A nanobody against an RRM domain, mutant by mutant

Our target is an RRM domain-containing protein from Amniota: MASSSGTDVIQVTNVSPSASSEQMRTLFGFLGKIEELRLFPPDDSPLPVSSRVCFVKFHDPDSAVVAQHLTNTVFVDRALIVVPYAEVKQPTRVVVHKTAFES

Our starting binder is a nanobody: QVQLVESGGGLVQAGGSLRLSCAASGSISNVLLMGWYRQAPGKQRELVATIFKNGKTSYADSVKGRFTISRDNAKNTVYLQMNSLKPEDTAVYYCRHVYLGGGWIVSYWGQGTQVTVSS

Structure prediction before any mutation:
Amino acid sequence: MASSSGTDVIQVTNVSPSASSEQMRTLFGFLGKIEELRLFPPDDSPLPVSSRVCFVKFHDPDSAVVAQHLTNTVFVDRALIVVPYAEVKQPTRVVVHKTAFES
Amino acid sequence: QVQLVESGGGLVQAGGSLRLSCAASGSISNVLLMGWYRQAPGKQRELVATIFKNGKTSYADSVKGRFTISRDNAKNTVYLQMNSLKPEDTAVYYCRHVYLGGGWIVSYWGQGTQVTVSS
Repeated sequence: MASSSGTDVIQVTNVSPSASSEQMRTLFGFLGKIEELRLFPPDDSPLPVSSRVCFVKFHDPDSAVVAQHLTNTVFVDRALIVVPYAEVKQPTRVVVHKTAFES
Repeated sequence: QVQLVESGGGLVQAGGSLRLSCAASGSISNVLLMGWYRQAPGKQRELVATIFKNGKTSYADSVKGRFTISRDNAKNTVYLQMNSLKPEDTAVYYCRHVYLGGGWIVSYWGQGTQVTVSS
């Protein structure tokens, strides 16, 4: 069970500025139950951008591994790049900031 | 419009094998993935195996090592080879295709094929 399979979060880049969070949720929902999804900039942002970035946290880390198979899949108007997102923790940053600022 | 037709289900003794097929007809465009799901009586439909456009595959833990998903790209047909079948594999098996367009996603389901594994 407690495998070193890595993260339950993926980072999806090269996302079309026309893609909505609902479309991303529908797409990645085929691969597993989504615990949280965030699209930057968000759906209602007036910010003109050339691409968006989406983070997806799955309930099951195996879904995050499977989702990486969507790399190079054209969605809307361009090919997605899907990589594992190590929300791991930059150990140096985490240690320093946790002791100094989180209490 | 796409229609999916499953075949290959039936009754088999435990330890036996079956091969399911799912052929797609109609207008086919950019397929994202094809997969097999199953639903046992009184249970929710669950994902069994997936094959992506690039050929990569994924399996539920309960079937790893026993089931193999494959496809024939020229025929838009997906197969599920089921070996070492157990009574717990008894279910209606559904084929699913997921397609992408410019800004839309659509999926199609087959009608289902019964697989019954007797002891």

The site takes in the target's helical residues Q23, T26, L27, G29, F30, L31, V66, H69 and L70, strand residues N72 through F75, and loop residues T71 and V76. Numbering runs sequentially along each chain, with no antibody scheme. Every structure and outcome here is a computed prediction, and none comes from an assay.

All substitutions are in the nanobody, and we compare each mutant with the parent sequence, meaning the best design so far. At the outset, that parent cannot be placed on the target with confidence.

We begin with G102R. According to the prediction, it binds about as well as the parent sequence. A flexible CDR3 glycine becomes a long, positively charged arginine, but neither version has a reliable pose. We keep the glycine.

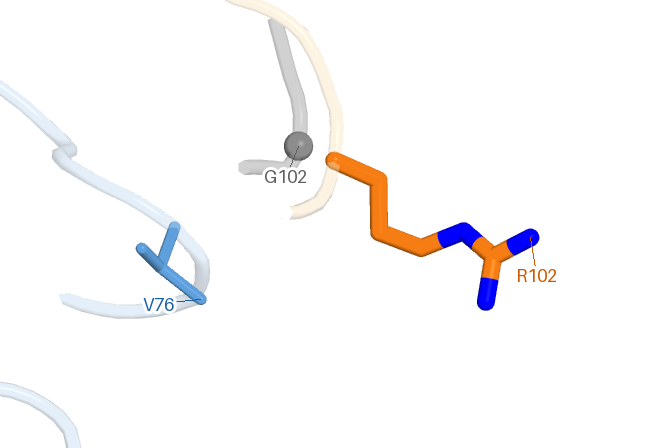
G102R near target V76, with the old side chain in gray, the new one in orange and target residues in blue. Dashes in these pictures mark polar contacts in a single prediction; a bond that most other predictions lack is treated as absent in the text.

The predicted outcome for I105L, against the parent sequence, is a loss. This substitution moves a branch in a hydrophobic CDR3 side chain. With both poses uncertain, we have no contacts to explain the result.

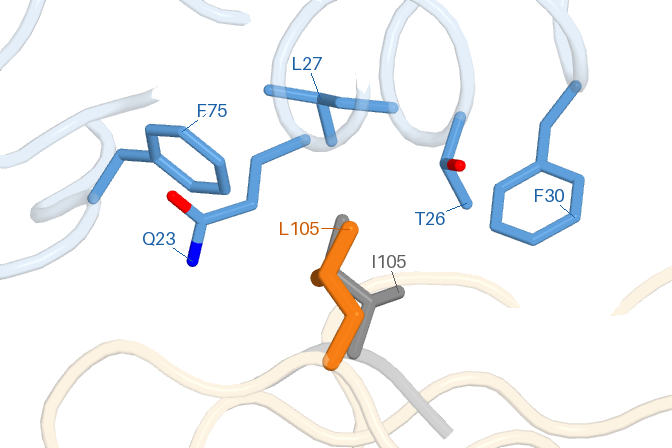
I105L with target Q23, T26, L27, F30 and F75.

It would seem that K53N+G102R+I105F leaves predicted affinity lower. CDR2 loses a positive charge, while CDR3 gains one along with an aromatic ring. The placement stays uncertain, and we cannot single out a cause.

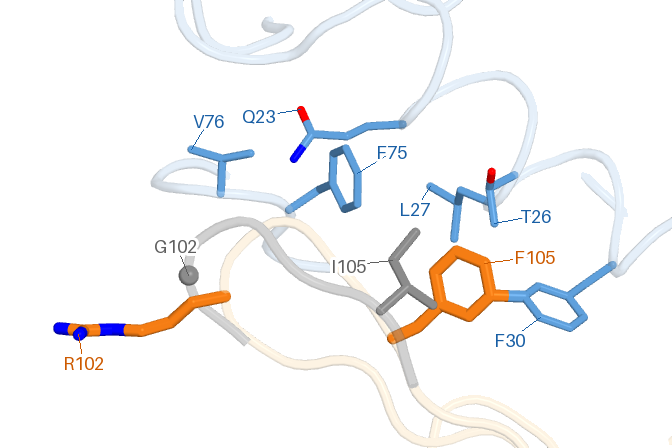
I105F and G102R with target residues including L27, F30, F75 and V76.

If we build in S107W, the target is expected to find the nanobody a looser partner. A small CDR3 hydroxyl gives way to a bulky indole. Crowding is conceivable, but there is no dependable pose in which to check.

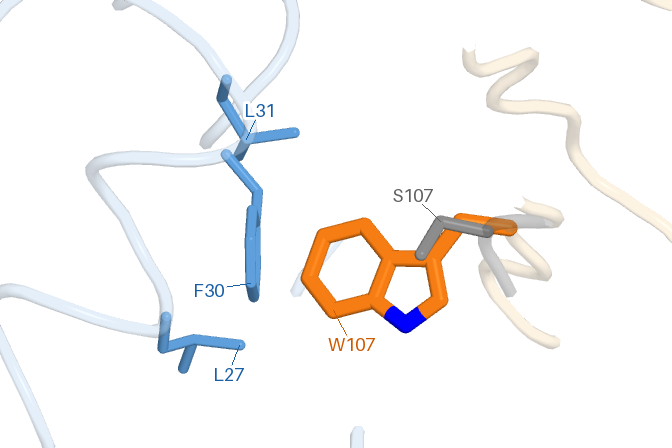
S107W with target L27, F30 and L31, the old binder overlaid on the new pose.

Carrying F52T+I105A+S107D, the nanobody forms a weaker predicted interaction than the parent sequence. The mutant gives up an aromatic ring in CDR2, trims a CDR3 side chain and adds a negative charge. Its pose is also unresolved, so the reason stays open.

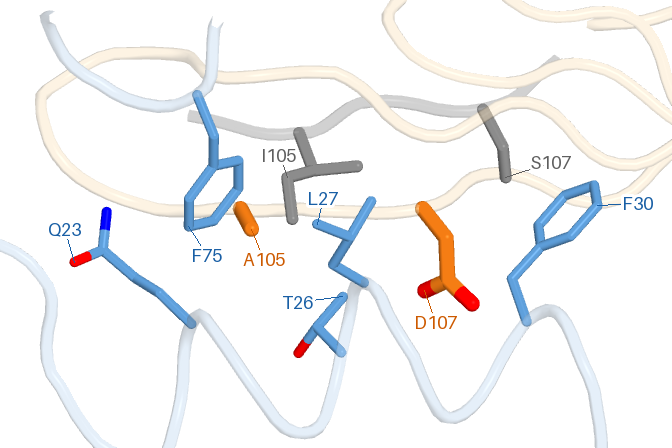
I105A and S107D with target Q23, T26, L27, F30 and F75.

The prediction has S58T binding worse than the parent sequence. Threonine keeps the CDR2 hydroxyl and adds a methyl group, but we lack reliable contacts to say why that matters. The starting sequence remains our parent.

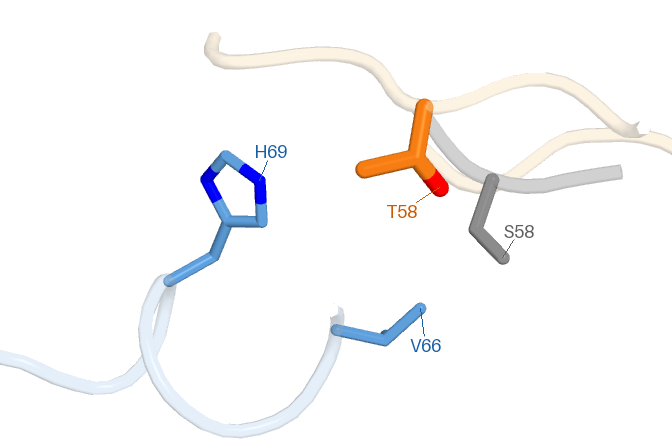
S58T with target V66 and H69.

For N54L+G102S+I105A, the computed outcome is a gain, and a credible pose appears. In CDR2, L54 rests against target N72. In CDR3, A105 sits against target F30, and S102 grazes target V76. Leucine offers a nonpolar surface in place of an amide, and alanine may let the loop approach the helix more closely. Still, I105A also appeared in a losing mutant, so the credit belongs to the set, which we carry forward.

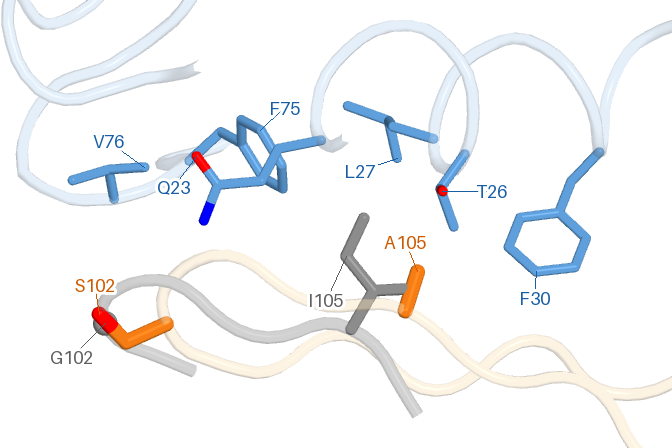
I105A and G102S with target residues including L27, F30, F75 and V76.

M34A+G103T+V106S appears to raise predicted affinity, and the pose shifts. In CDR1, M34 had no stable contact, whereas A34 brushes target F30. In CDR3, G103's backbone hydrogen bond to target Q23 becomes a glancing touch from T103, and a light contact moves from target F30 to T26 as V106 becomes serine.

The neighbors move too. Nanobody L33 settles against target L27 and F30, nanobody L32 trades target L70 and T73 for F75, and nanobody A105 leaves target F30. Better seating of the CDR1 leucines on hydrophobic surface may outweigh the lost hydrogen bond. All three substitutions join the parent sequence.

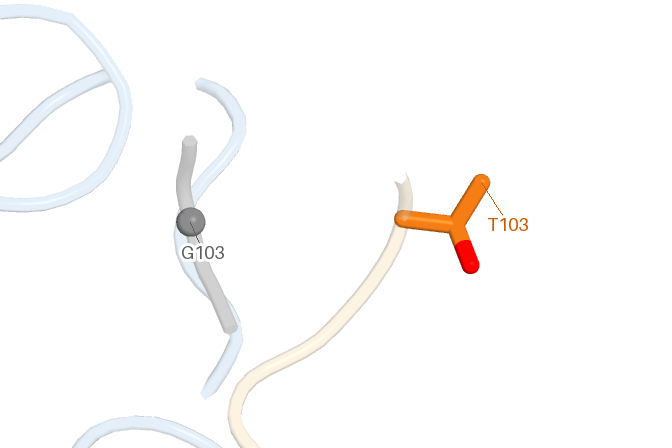
G103T, the old binder overlaid on the new pose, with no target residue close enough to draw.

With W104S engineered in, the target is predicted to find a tighter partner. The CDR3 tryptophan only skimmed target Q23, and serine makes no lasting contact, so new contacts don't explain the gain. Perhaps the loop is better off without a large ring that it scarcely uses for binding. We keep S104.

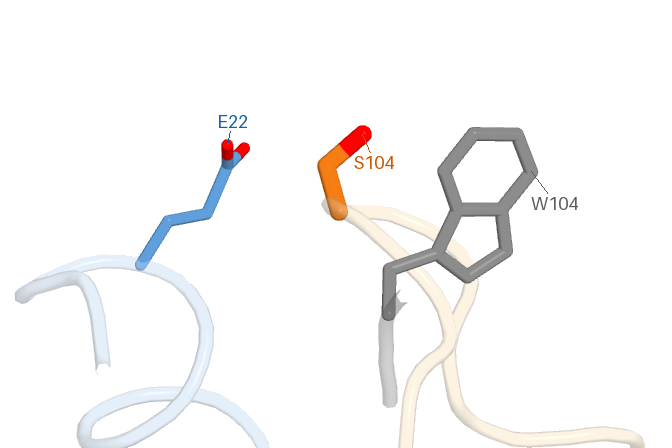
W104S near target E22, the old binder overlaid on the new pose.

Carrying L32T+R96F+S104K, the nanobody has a far weaker modelled interaction than the parent sequence, and its pose becomes unreliable. In the parent, L32 of CDR1 lies against target L27 and F75, R96 of CDR3 leans on target F30, and S104 has no steady partner. Threonine offers less hydrophobic reach than leucine, and phenylalanine cannot bend like arginine. Either might disturb the fit, though we cannot clear the lysine.

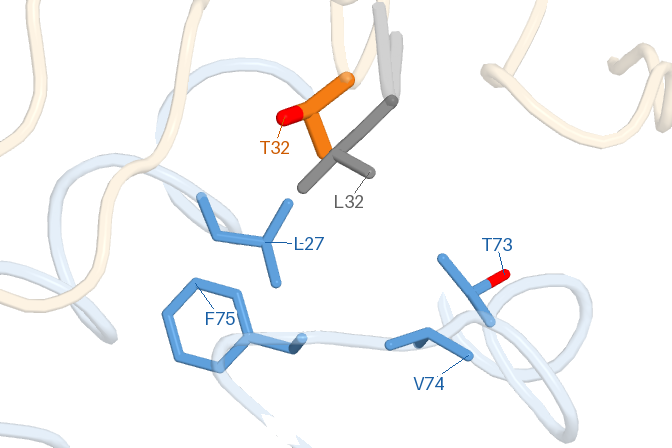
L32T with target L27, T73, V74 and F75.

According to the prediction, L54S+S104G+S107D binds far worse than the parent sequence. Nanobody position 54 loses its contact with target N72. Meanwhile, G104 now grazes target Q23, D107 presses on target T26 where serine only brushed it, and nanobody A105 reaches target F75. So added contacts need not help. Losing the leucine, or placing a charge against the helix, may be the cost.

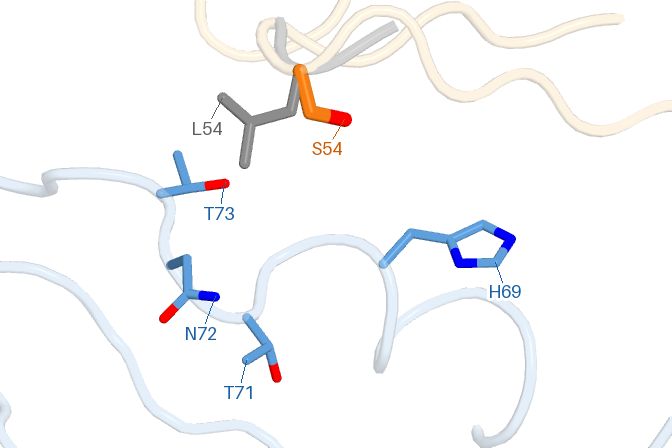
L54S with target H69, T71, N72 and T73.

The computed outcome for V98A, relative to the parent sequence, is a loss. This CDR3 valine lies against target L27 and F30, while alanine reaches only F30. Nanobody T50 also loses its contact with target F30. With just one substitution, we can reasonably infer that valine's branches fill useful space on this hydrophobic patch.

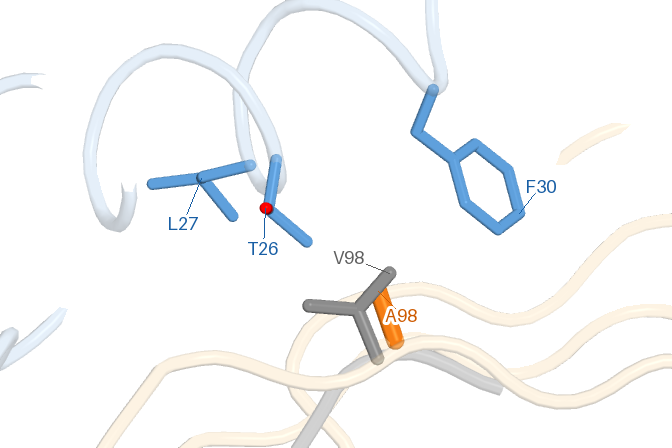
V98A with target T26, L27 and F30.

It would seem that L54F+G101T+S102P leaves predicted affinity much lower, with no trustworthy pose. In the parent, L54 meets target N72, while G101 and S102 have no steady contacts. The ring may fit poorly, or threonine and proline may restrict a backbone shape that CDR3 needs. We cannot separate these possibilities.

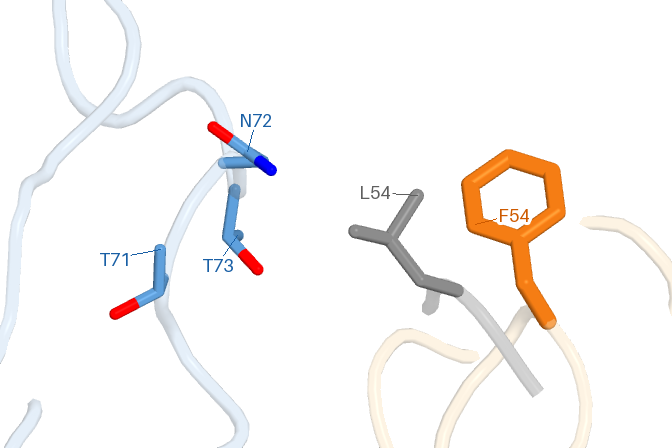
L54F with target T71, N72 and T73.

Put in L54E alone, and the target is expected to find a far looser partner. Glutamate exchanges leucine's contact with target N72 for a hydrogen bond to target T73, and nanobody F52 and S58 both come away from target V66. The bond apparently cannot pay for the disturbed CDR2 packing, or perhaps for partly burying a charge. This is our cleanest evidence for leucine here.

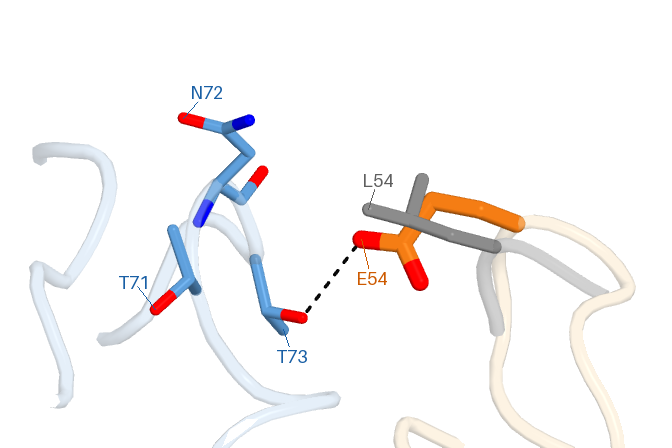
L54E with target T71, N72 and T73.

With F52P+G101R+S106D, the predicted interaction is much weaker than that of the parent sequence, and the placement turns uncertain. In the parent, F52 of CDR2 nestles among target L31, V66, H69 and L70, whereas G101 has no steady contact and S106 just brushes target T26. Proline cannot replace that broad aromatic surface and may distort CDR2, though the new charges could also contribute.

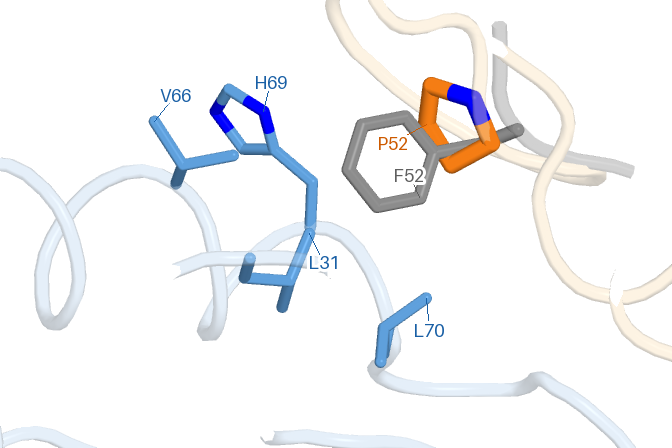
F52P with target L31, V66, H69 and L70.

The prediction has L100A binding better than the parent sequence. This CDR3 leucine lies against target F75 and V76. Alanine keeps only F75, but nanobody A105 now reaches that target ring too. The smaller side chain may let the loop settle around it, although the same A105 contact arose in a losing mutant and cannot be the whole story. We carry A100 forward.

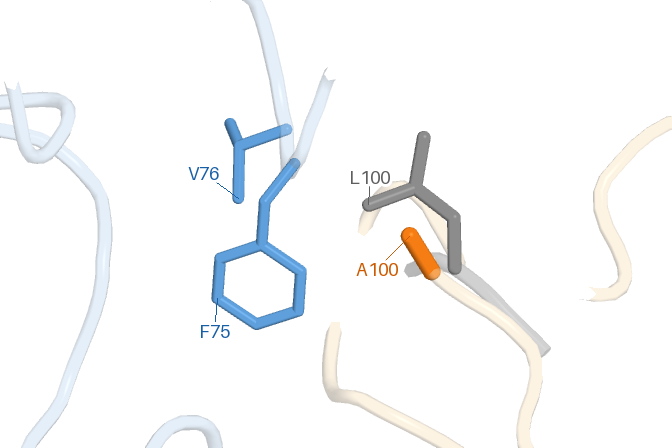
L100A with target F75 and V76.

For F52Y+L54N+G101A, the predicted outcome against the parent sequence is a large loss, and the pose is no longer dependable. Tyrosine adds a hydroxyl to the ring that sat among target L31, V66, H69 and L70, a largely nonpolar setting. Asparagine replaces the leucine beside target N72, and alanine restricts a glycine that had no steady contact. Any of these could matter, and we keep none.

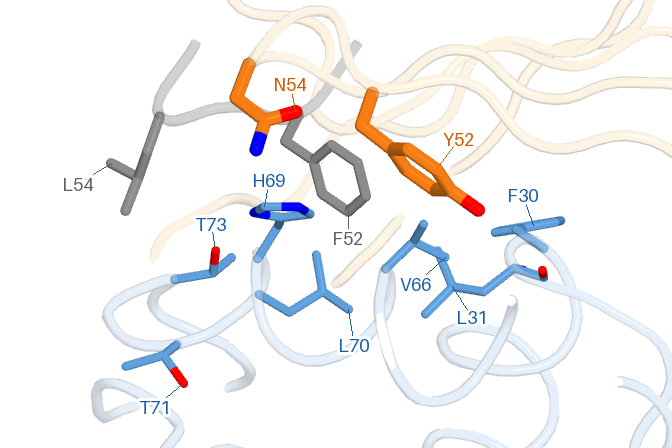
F52Y and L54N with target residues including L31, V66, H69, L70 and T73.

The best design overall therefore carries M34A+N54L+L100A+G102S+G103T+W104S+I105A+V106S. It is predicted to bind far better than the start, with a confidently modelled interface.

Here is its sequence: QVQLVESGGGLVQAGGSLRLSCAASGSISNVLLAGWYRQAPGKQRELVATIFKLGKTSYADSVKGRFTISRDNAKNTVYLQMNSLKPEDTAVYYCRHVYAGSTSASSYWGQGTQVTVSS

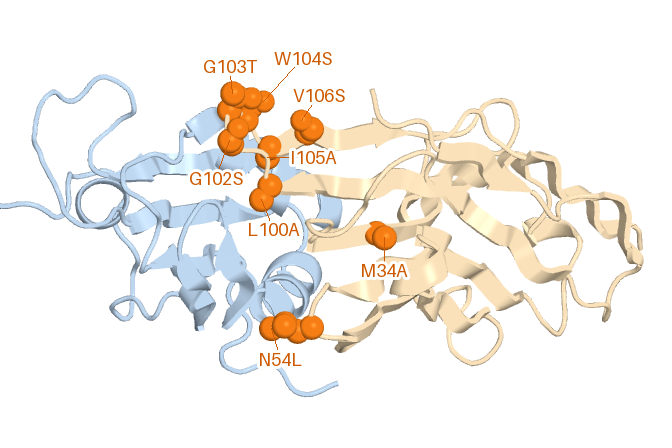
The final complex, with the target in pale blue, the nanobody in pale orange and side chains that differ from the start as orange spheres.

So what does this target want? The predictions favor close, largely nonpolar coverage of target L27, F30 and L31. Nanobody L33, L47, T50, R96 and V98 gather around target F30, while framework Y37 touches it and hydrogen-bonds to its backbone. Nanobody L32 bridges target L27, T73 and F75. Of these positions, only 98 is tested alone, and it prefers branched valine to alanine.

In CDR2, the predictions favor phenylalanine at 52, among target L31, V66, H69 and L70, and leucine at 54, against target N72. Nanobody K56 and S58 flank them, on target H69 and V66 respectively. Every replacement tried at 52, and every departure from L54, comes in a losing mutant, though only L54E is isolated.

In the middle of CDR3, the predictions favor small side chains: alanines at 100 and 105 against target F75, and serine over tryptophan at 104. They argue against shrinking V98 or putting glutamate at 54 and, more tentatively, against bulk or negative charge at 107 or replacing G101. In these models, a side chain that fits can count for more than an extra contact or hydrogen bond.